# Side-chain changes in a minibinder against a DNA repair methyltransferase

The target is methylated-DNA--[protein]-cysteine S-methyltransferase from a Thermotogota bacterium.

Target sequence: MIGIIPAAPGSVRIHVIDGALVRVELLNERLEAVPLHPFTEEFREYLQGRRSSFNLPFAFSTISATPFQEKVFRVVSTIPYGEVLTYSEVGRRIDPERGTKLARAVGQALKKNPLPIVIPCHRVVGKGDLGGFSPSLSWKVFLLNLERGTSKAVNEL

Starting minibinder: REDFTGRAYALLMADFVRRNPRAQRFMVASDADLRRVERKFAGERARLLARLRRASPAERRAIRREFDGLFARMLEELRR

Structure prediction before any mutation:
């Protein structure tokens, strides 16, 4: 089943199988809204800045992640709404001994994230830059701007 | 302390965009244009980040205002 939620940079298209979220696609194209209760309502609330977390079922076993990718996704899922970590900081949480050298591998794993927003890969940034993002950096800026409104992270700088 | 400054650019940019309606252009510009503009101002960004890393809490407010100036010039460059 498919849901479509409009957003400023384009659209969010979601895929649900057996009541579980299995894919989220961030698209630059603006598509007609397609409701899918209760999934599209939670995404719409998030995109409007009215929701900071999701109560939507998914399982790592259903999203075809390698063991390393799953470690990355689990660490990234711990990054609070409106906060960020660098790629090397994520790597250090996976492997404190060698983790700084994992920054590129962390970035490659995040490019394969099947559930952006829900697994918040936009909260991982480059050291002193934005890093990459699919489908575009504009999507990353949009998501970070959206979340900054309720975060204390900027005021703590 | 490098972790602090490593994260600061993205957070300060997001805050600038939130406060400035014209800065919504950062949310719709092409990747090529955003990368070009980031490269153009990379030296100034690096100098500001280095100062921020060494800054006292009192100095951080002034440096944050200098980042707003940087982002405003980046925004103007995106209009070209």
């Amino acid at each position: 089943m498919i849901g479509i939620i409009p957003a400023a940079p384009g659209s969010v298209r979601i895929h649900v199988i057996d009541g579980a979220l299995v894919r989220v696609e961030l698209l630059n194209e603006r598509l007609e809204a397609v409701p899918l209760h209760p999934f599209t309502e939670e995404f719409r609330e998030y995109l409007q800045g009215r929701r900071s977390s999701f109560n939507l079922p998914f399982a790592f076993s259903t999203i075809s992640a390698t063991p390393f990718q799953e470690k990355v996704f689990r660490v990234v899922s711990t990054i609070p709404y409106g906060e960020v970590l660098t790629y090397s900081e994520v790597g250090r949480r996976i492997d404190p001994e060698r983790g700084t050298k994992l920054a590129r591998a962390v970035g490659q794993a995040l490019k394969k994230n099947p559930l952006p927003i829900v697994i918040p890969c936009h909260r991982v940034v480059g050291k002193g830059d934005l890093g990459g993002f699919s489908p575009s950096l504009s999507w990353k800026v949009f998501l970070l701007n959206l979340e900054r409104g309720t975060s204390k992270a900027v005021n703590e700088l | 302390r490098e972790d602090f400054t490593g994260r600061a650019y993205a957070l300060l940019m997001a805050d600038f965009v939130r406060r400035n309606p014209r800065a919504q252009r950062f949310m719709v510009a092409s990747d090529a244009d955003l990368r070009r503009v980031e490269r153009k101002f990379a030296g100034e960004r690096a100098r500001l980040l280095a100062r921020l890393r060494r800054a006292s809490p009192a100095e951080r407010r002034a440096i944050r205002r200098e980042f707003d100036g940087l982002f405003a010039r980046m925004l103007e460059e995106l209009r070209r």

All structures and binding effects here are computed predictions that only experiments could confirm.

## L11N

In the starting design, the first parent, Leu11 of helix 1 packed against the target's Val84. The candidate carrying L11N was predicted to bind better and became the new parent.

Asn11 lay against the target's Arg148 and hydrogen-bonded to it, while binder Asp3 gained a hydrogen bond to target Thr86. A small amide probably suited the neighboring charged arginine better than a hydrocarbon did.

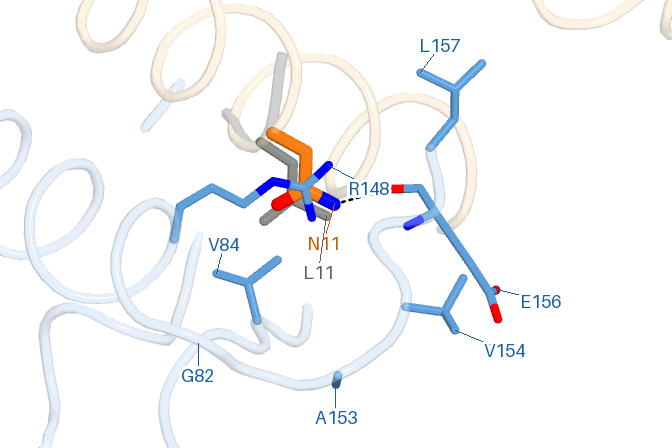
L11N near the target's Val84 and Arg148, with the old side chain gray, the new one orange and target residues blue. Each close-up shows one of several predicted models, with close polar atoms joined by dashes; the description keeps to bonds found in a majority of the models.

## A14S + A50E

Ala14 in helix 1 rested on the target's Arg148, whereas Ala50 in helix 3 had no lasting target contact. Predicted binding improved, and both changes were carried forward.

Ser14 still touched Arg148, Glu50 stayed off the interface, and binder Met13 gained packing on target Val141. Serine may suit this polar spot, but neither change was tested alone.

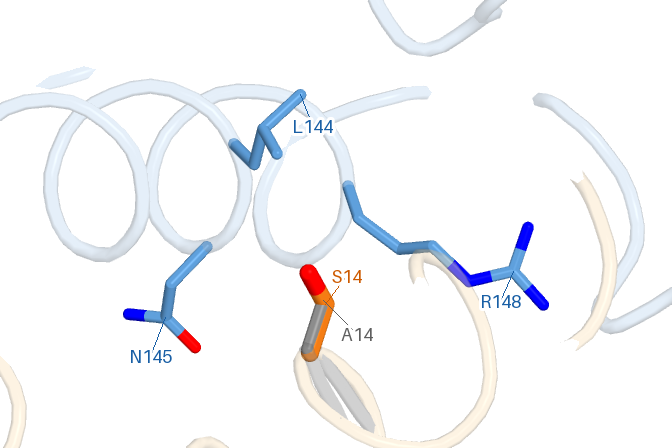
A14S beside the target's Leu144, Asn145 and Arg148.

## S14G

The next change removed the Ser14 side chain from its place against the target's Arg148. This candidate was predicted to bind worse, so serine stayed.

Gly14 only grazed target Asn145 and Arg148, and binder Arg18 lost its backbone hydrogen bond to Asn145. Glycine probably left a gap and made the helix less stable.

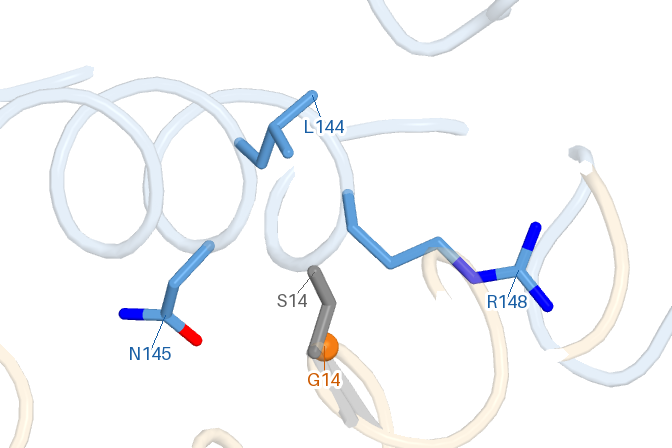
S14G with the target's Leu144, Asn145 and Arg148.

## F4G

Phe4, early in helix 1, packed against the target's last residue, Leu157. With glycine there, the binder was predicted to bind far worse, and the change was dropped.

Gly4 made no steady contact, and binder residues 5 and 6 lost their hydrogen bonds to the backbone of target Lys127. Trading a large hydrophobic ring for a flexible residue may have loosened this end of the helix.

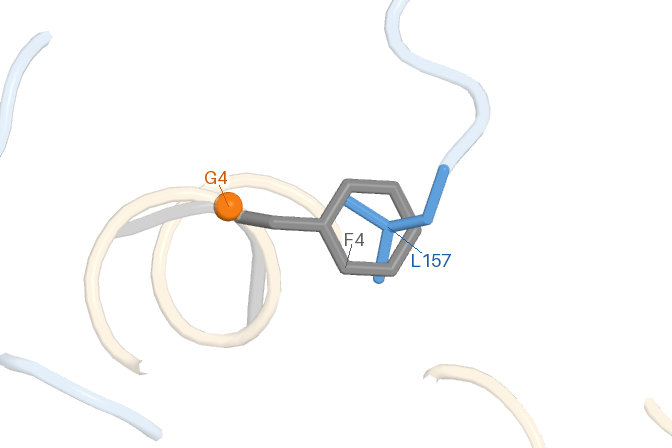
F4G near the target's Leu157.

## Y9W

Tyr9 in helix 1 lay against Asp129 and Leu130 in a target loop. Tryptophan was predicted to bind much worse and was not kept.

Trp9 packed on target Gly128 and Asp129 instead. The hydrogen bonds to target Lys127 disappeared, as did binder Met13's contact with Val141. Although helix 3 gained contacts, the larger ring seemed to fit the loop less well.

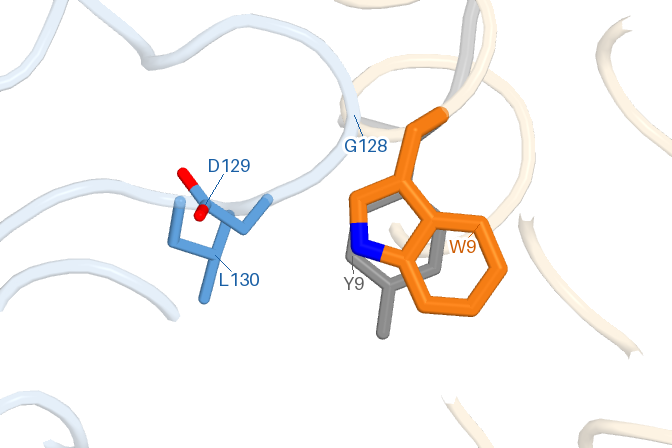
Y9W against the target's Gly128, Asp129 and Leu130.

## E2D + V28T

Glu2 in helix 1 packed on the target's Lys127, and Val28 in helix 2 brushed target Ala8 and Ser138. The pair was predicted to bind far worse and was set aside.

Asp2 still met Lys127, and Thr28 grazed Ser138. Binder residues 5 and 6 lost their hydrogen bonds to Lys127, but the contacts offered no clear reason for so large an effect from such modest changes.

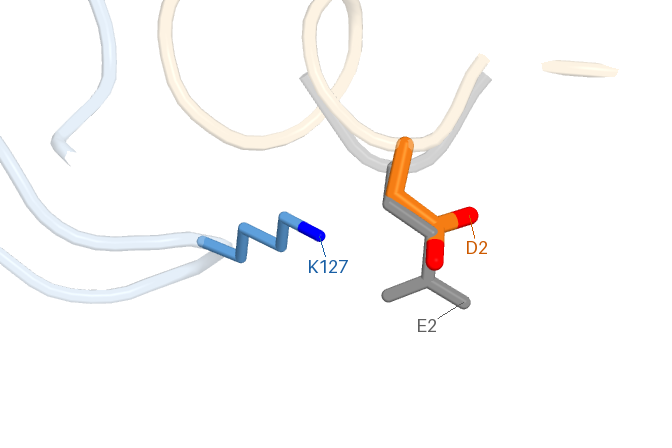
E2D beside the target's Lys127.

## Y9Q + L52N

This candidate altered Tyr9, on the target's Asp129 and Leu130, and Leu52 of helix 3, on target Leu157. It was predicted to bind far worse, leaving the parent in place.

No reliable binding arrangement emerged, so new contacts could not be assessed. Both changes replaced substantial packing surfaces with polar amides, and either could have harmed the interface or the fold.

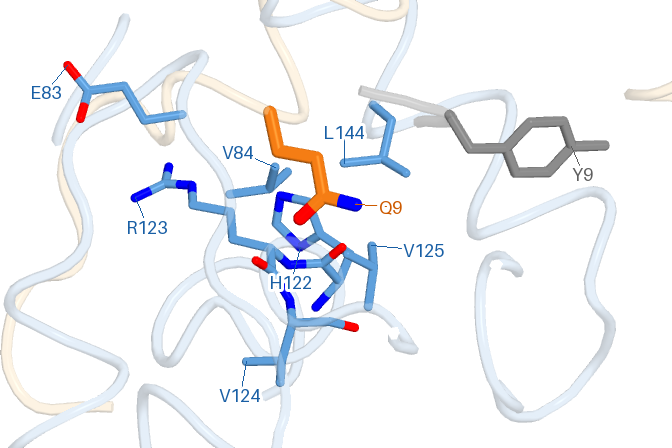
Y9Q overlaid on the parent's pose, with target residues including Val84, Val125 and Leu144.

## V28T + R64A

Val28 lightly touched the target's Ala8 and Ser138, while Arg64 in helix 4 packed on target Leu157. Predicted binding was much worse, and neither change was retained.

Thr28 kept the same faint contacts, but Ala64 no longer reached the target, and binder Leu52 also lost Leu157. Reduced packing around that leucine was a plausible cause, though the threonine could have contributed.

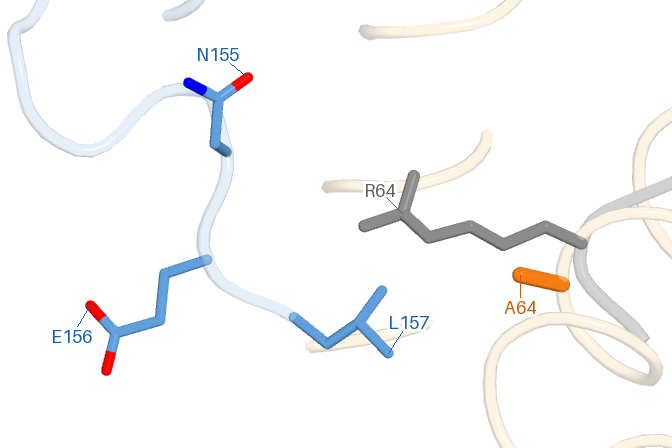
R64A near the target's Asn155, Glu156 and Leu157.

## G6L + R18D

In helix 1, Gly6 shared a backbone hydrogen bond with the target's Lys127. Arg18 made a backbone hydrogen bond to target Asn145 and packed on Gly149. The candidate was predicted to bind far worse and was discarded.

Its position on the target was too uncertain to interpret. Leucine may have crowded the close backbone approach, while aspartate shortened the side chain at 18 and reversed its charge.

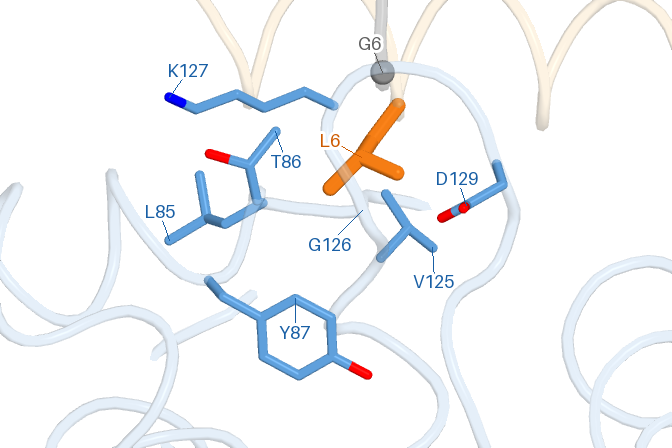
G6L overlaid on the parent's pose, near the target's Thr86, Val125, Gly126 and Lys127.

## M27Y

Met27 in helix 2 lay across Val141, Phe142 and Asn145 on a target helix. The tyrosine version was predicted to bind far worse, so methionine remained.

Tyr27 kept all three contacts and added hydrogen bonds to Asn145 and, through the backbone, Ser138. However, binder helix 1 lost its hydrogen bonds to target Lys127 and its packing on Val141. The rigid ring may have gained local contacts at the expense of the overall fit.

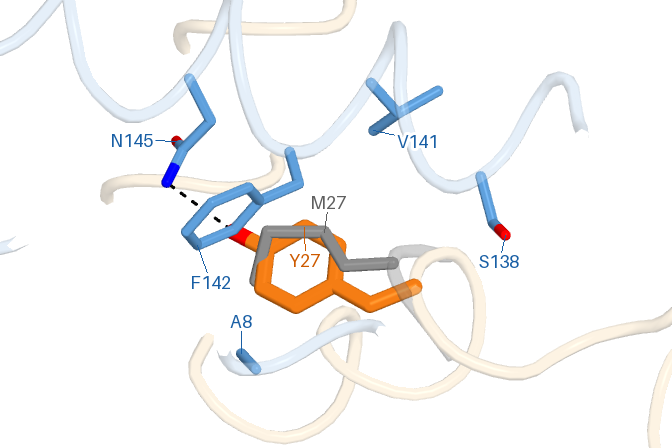
M27Y against the target's Ser138, Val141, Phe142 and Asn145.

## D31E

Asp31 in helix 3 packed on the target's Ser136 and hydrogen-bonded to the backbone of Leu137. Lengthening it by one carbon gave a candidate predicted to bind much worse, which was rejected.

Glu31 held the hydrogen bond but lost Ser136, and binder Met13 and Met27 lost contacts with target Val141 and Asn145, respectively. Since the charge was unchanged, reach probably mattered: aspartate seemed the better length for meeting the start of this target helix.

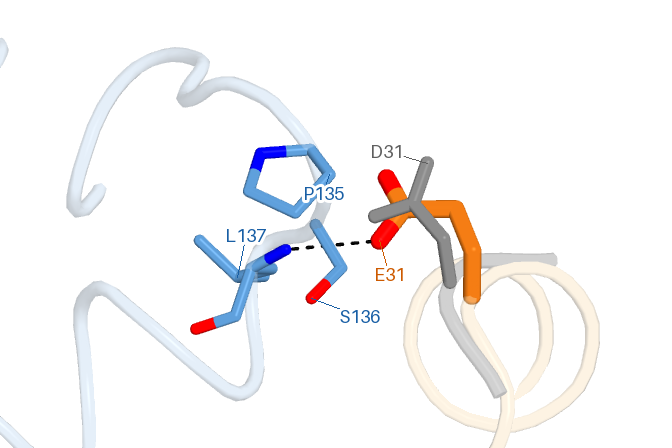
D31E beside the target's Pro135, Ser136 and Leu137.

## D15Y + A29Y

Asp15 in helix 1 formed a salt bridge with the target's Arg148, and the loop residue Ala29 made a backbone hydrogen bond to target Ser138. Together the tyrosines were predicted to bind far worse and were dropped.

The model found no dependable placement for the binder. Losing the charge pair, crowding the loop, or both could have been responsible.

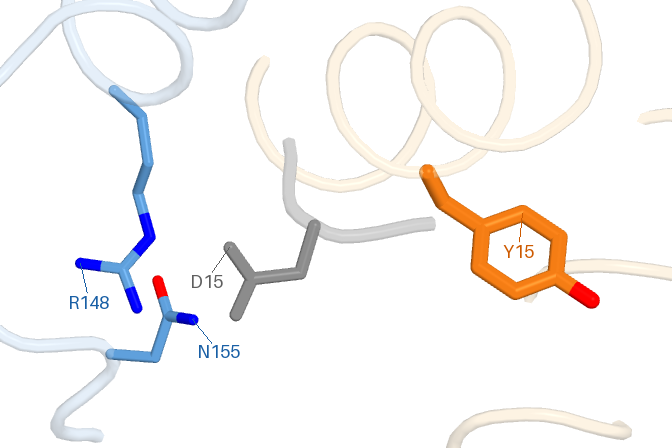
D15Y overlaid on the parent's pose, near the target's Arg148 and Asn155.

## T5K + E38M

Thr5 in helix 1 hydrogen-bonded to the backbone of the target's Lys127, and Glu38 in helix 3 packed on target Leu137. This candidate was predicted to bind better and became the parent.

Lys5 only skimmed target Lys127 and Gly128, Met38 grazed Leu130, and binder Arg35 gained packing on Leu137. These contacts did not readily explain the gain, though removing a charge beside a leucine may have helped. Evidently the Thr5 hydrogen bond was dispensable here, so its loss in earlier candidates need not have caused their decline.

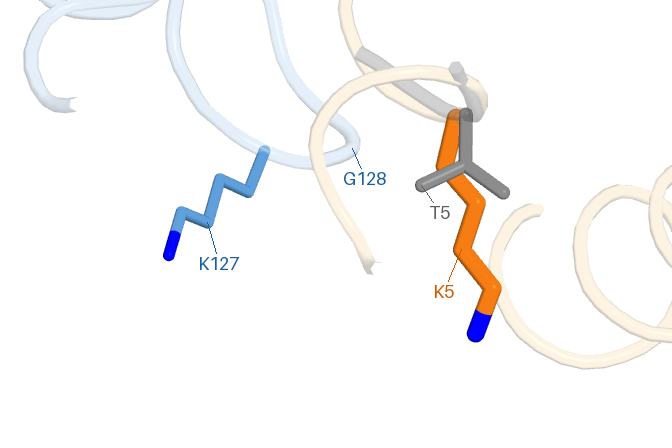
T5K near the target's Lys127 and Gly128.

## E2D + V28T on the new parent

Glu2 still packed on the target's Lys127, and Val28 now packed on target Ala8. This time the pair was predicted to bind about as well as the parent, which was retained.

Asp2 kept its contact, while Thr28 lightly touched Ala8 and Ser138. The contrast with the earlier result suggested that a change's effect can depend on the surrounding sequence.

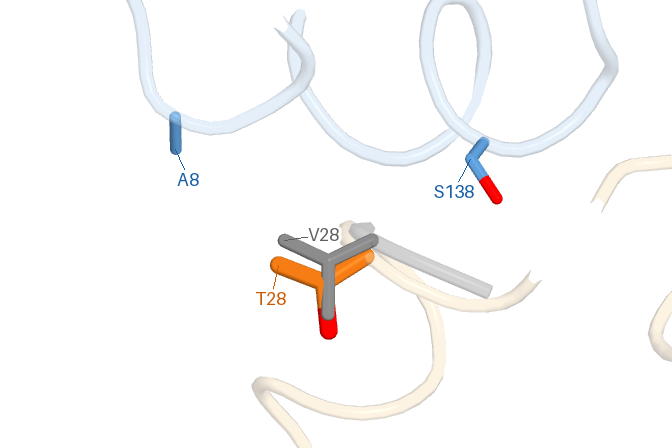
V28T near the target's Ala8 and Ser138.

## K5P + R7H

Lys5 brushed the target's Lys127 and Gly128. Arg7, also in helix 1, packed on target Val84 and Glu89 and formed a salt bridge with the latter. The candidate was predicted to bind far worse and was not pursued.

It had no well-defined bound position. Proline can disrupt a helix, and the shorter, mostly neutral histidine would be unlikely to preserve the salt bridge.

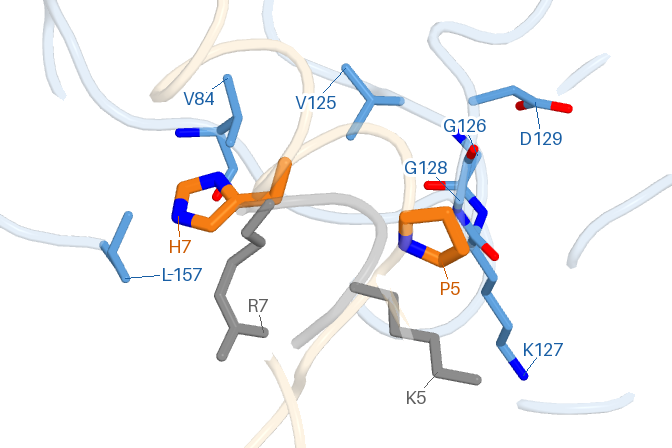
K5P + R7H overlaid on the parent's pose, near the target's Val84, Lys127 and Gly128.

## G6A + L12K

Gly6 lightly touched the target's Thr86 and its loop from Val125 to Gly128, while Leu12 in helix 1 packed on target Leu157. Binding was predicted to be much worse, and the parent stood.

The modelled complex was unreliable, as it had been with leucine at position 6. Even a methyl group might crowd that site, but placing charged lysine against Leu157 was also a possible cause.

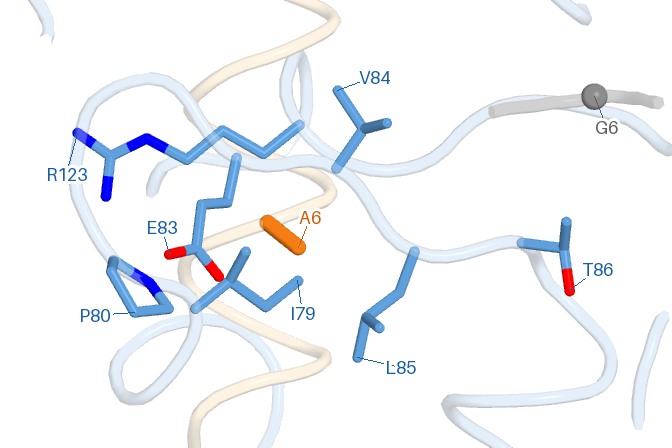
G6A overlaid on the parent's pose, with target residues including Val84, Leu85 and Thr86.

## R1D + M27A

Arg1, at the binder's tip, had no steady target contact, whereas Met27 covered the target's Val141, Phe142 and Asn145. Predicted binding was essentially unchanged, and the changes were not adopted.

Asp1 likewise stayed clear, and Ala27 touched only Phe142. Unless the aspartate masked a loss, position 27 seemed to tolerate shrinking better than it had tolerated an aromatic ring.

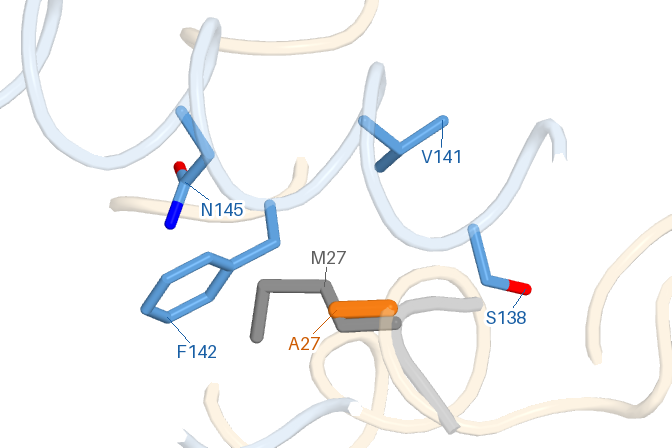
M27A with the target's Ser138, Val141, Phe142 and Asn145.

## V17A + L52Q

Val17 in helix 1 rested on the target's Asn145, and Leu52 on target Leu157. This combination was predicted to bind far worse and was abandoned.

Ala17 still touched Asn145, but Gln52 made no lasting contact, and binder Leu12 and Arg64 also lost Leu157. The hydrophobic cluster around that residue apparently came apart. Both candidates with an amide at 52 fared poorly, although each carried a second change.

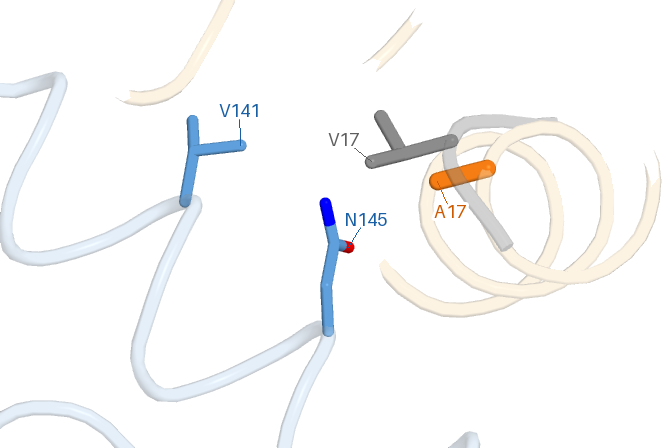
V17A beside the target's Val141 and Asn145.

## R18Y + R35E

Arg18 packed on the target's Gly149 and made a backbone hydrogen bond to Asn145, while Arg35 in helix 3 lay against target Leu137. The candidate was predicted to bind much worse and was not kept.

Tyr18 preserved both interactions and added target Lys152, but Glu35 lost steady contact. Binder Leu12 and Leu52 also left Leu157, and Met13 left Val141. The added contact apparently could not offset these losses, which could not be assigned to either change.

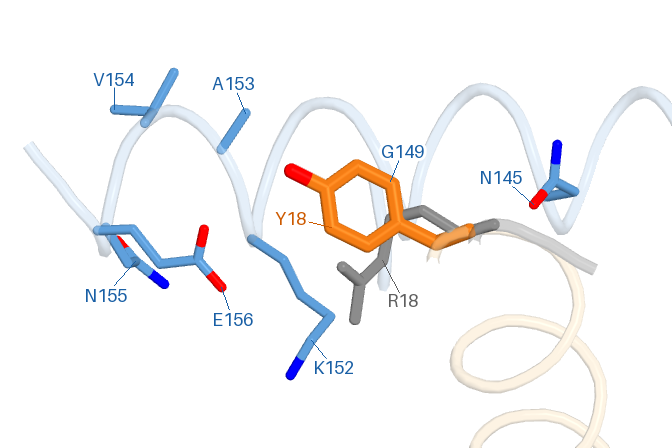
R18Y near the target's Asn145, Gly149 and Lys152.

## The final design and what the target favors

The best design combined T5K + L11N + A14S + E38M + A50E. It was predicted to bind far better than the start, with a confidently modelled interface.

Final sequence: REDFKGRAYANLMSDFVRRNPRAQRFMVASDADLRRVMRKFAGERARLLERLRRASPAERRAIRREFDGLFARMLEELRR

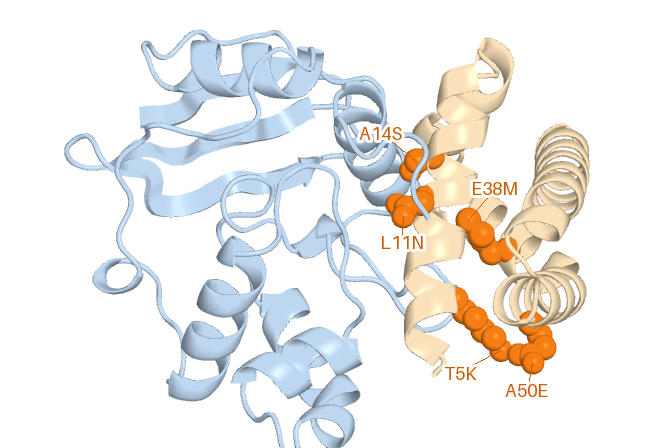
The final complex, with the target pale blue, the binder pale orange and side chains that differ from the start as orange spheres.

The predictions favored a helix 1 that matched the target's charges: Asp3 with target Arg92, Arg7 with Glu89, and Asp15 with Arg148. Beside Arg148, they preferred small polar residues, asparagine over leucine at binder position 11 and serine over glycine at 14.

Elsewhere they favored close packing, with binder Tyr9 on target Asp129 and Leu130, Met13 on Val141, and Leu12, Leu52 and Arg64 around Leu157. At target Ser136 to Ser138, the favored design offered a short Asp31, packing from Leu34 and Arg35, and backbone hydrogen bonds from Phe26 and Ala29.

Single changes argued against glycine at binder positions 4 and 14, tryptophan at 9, tyrosine at 27 and glutamate at 31. Paired changes argued more tentatively for keeping Gly6, leaving proline out of helix 1, and avoiding polar replacements for Leu12 and Leu52.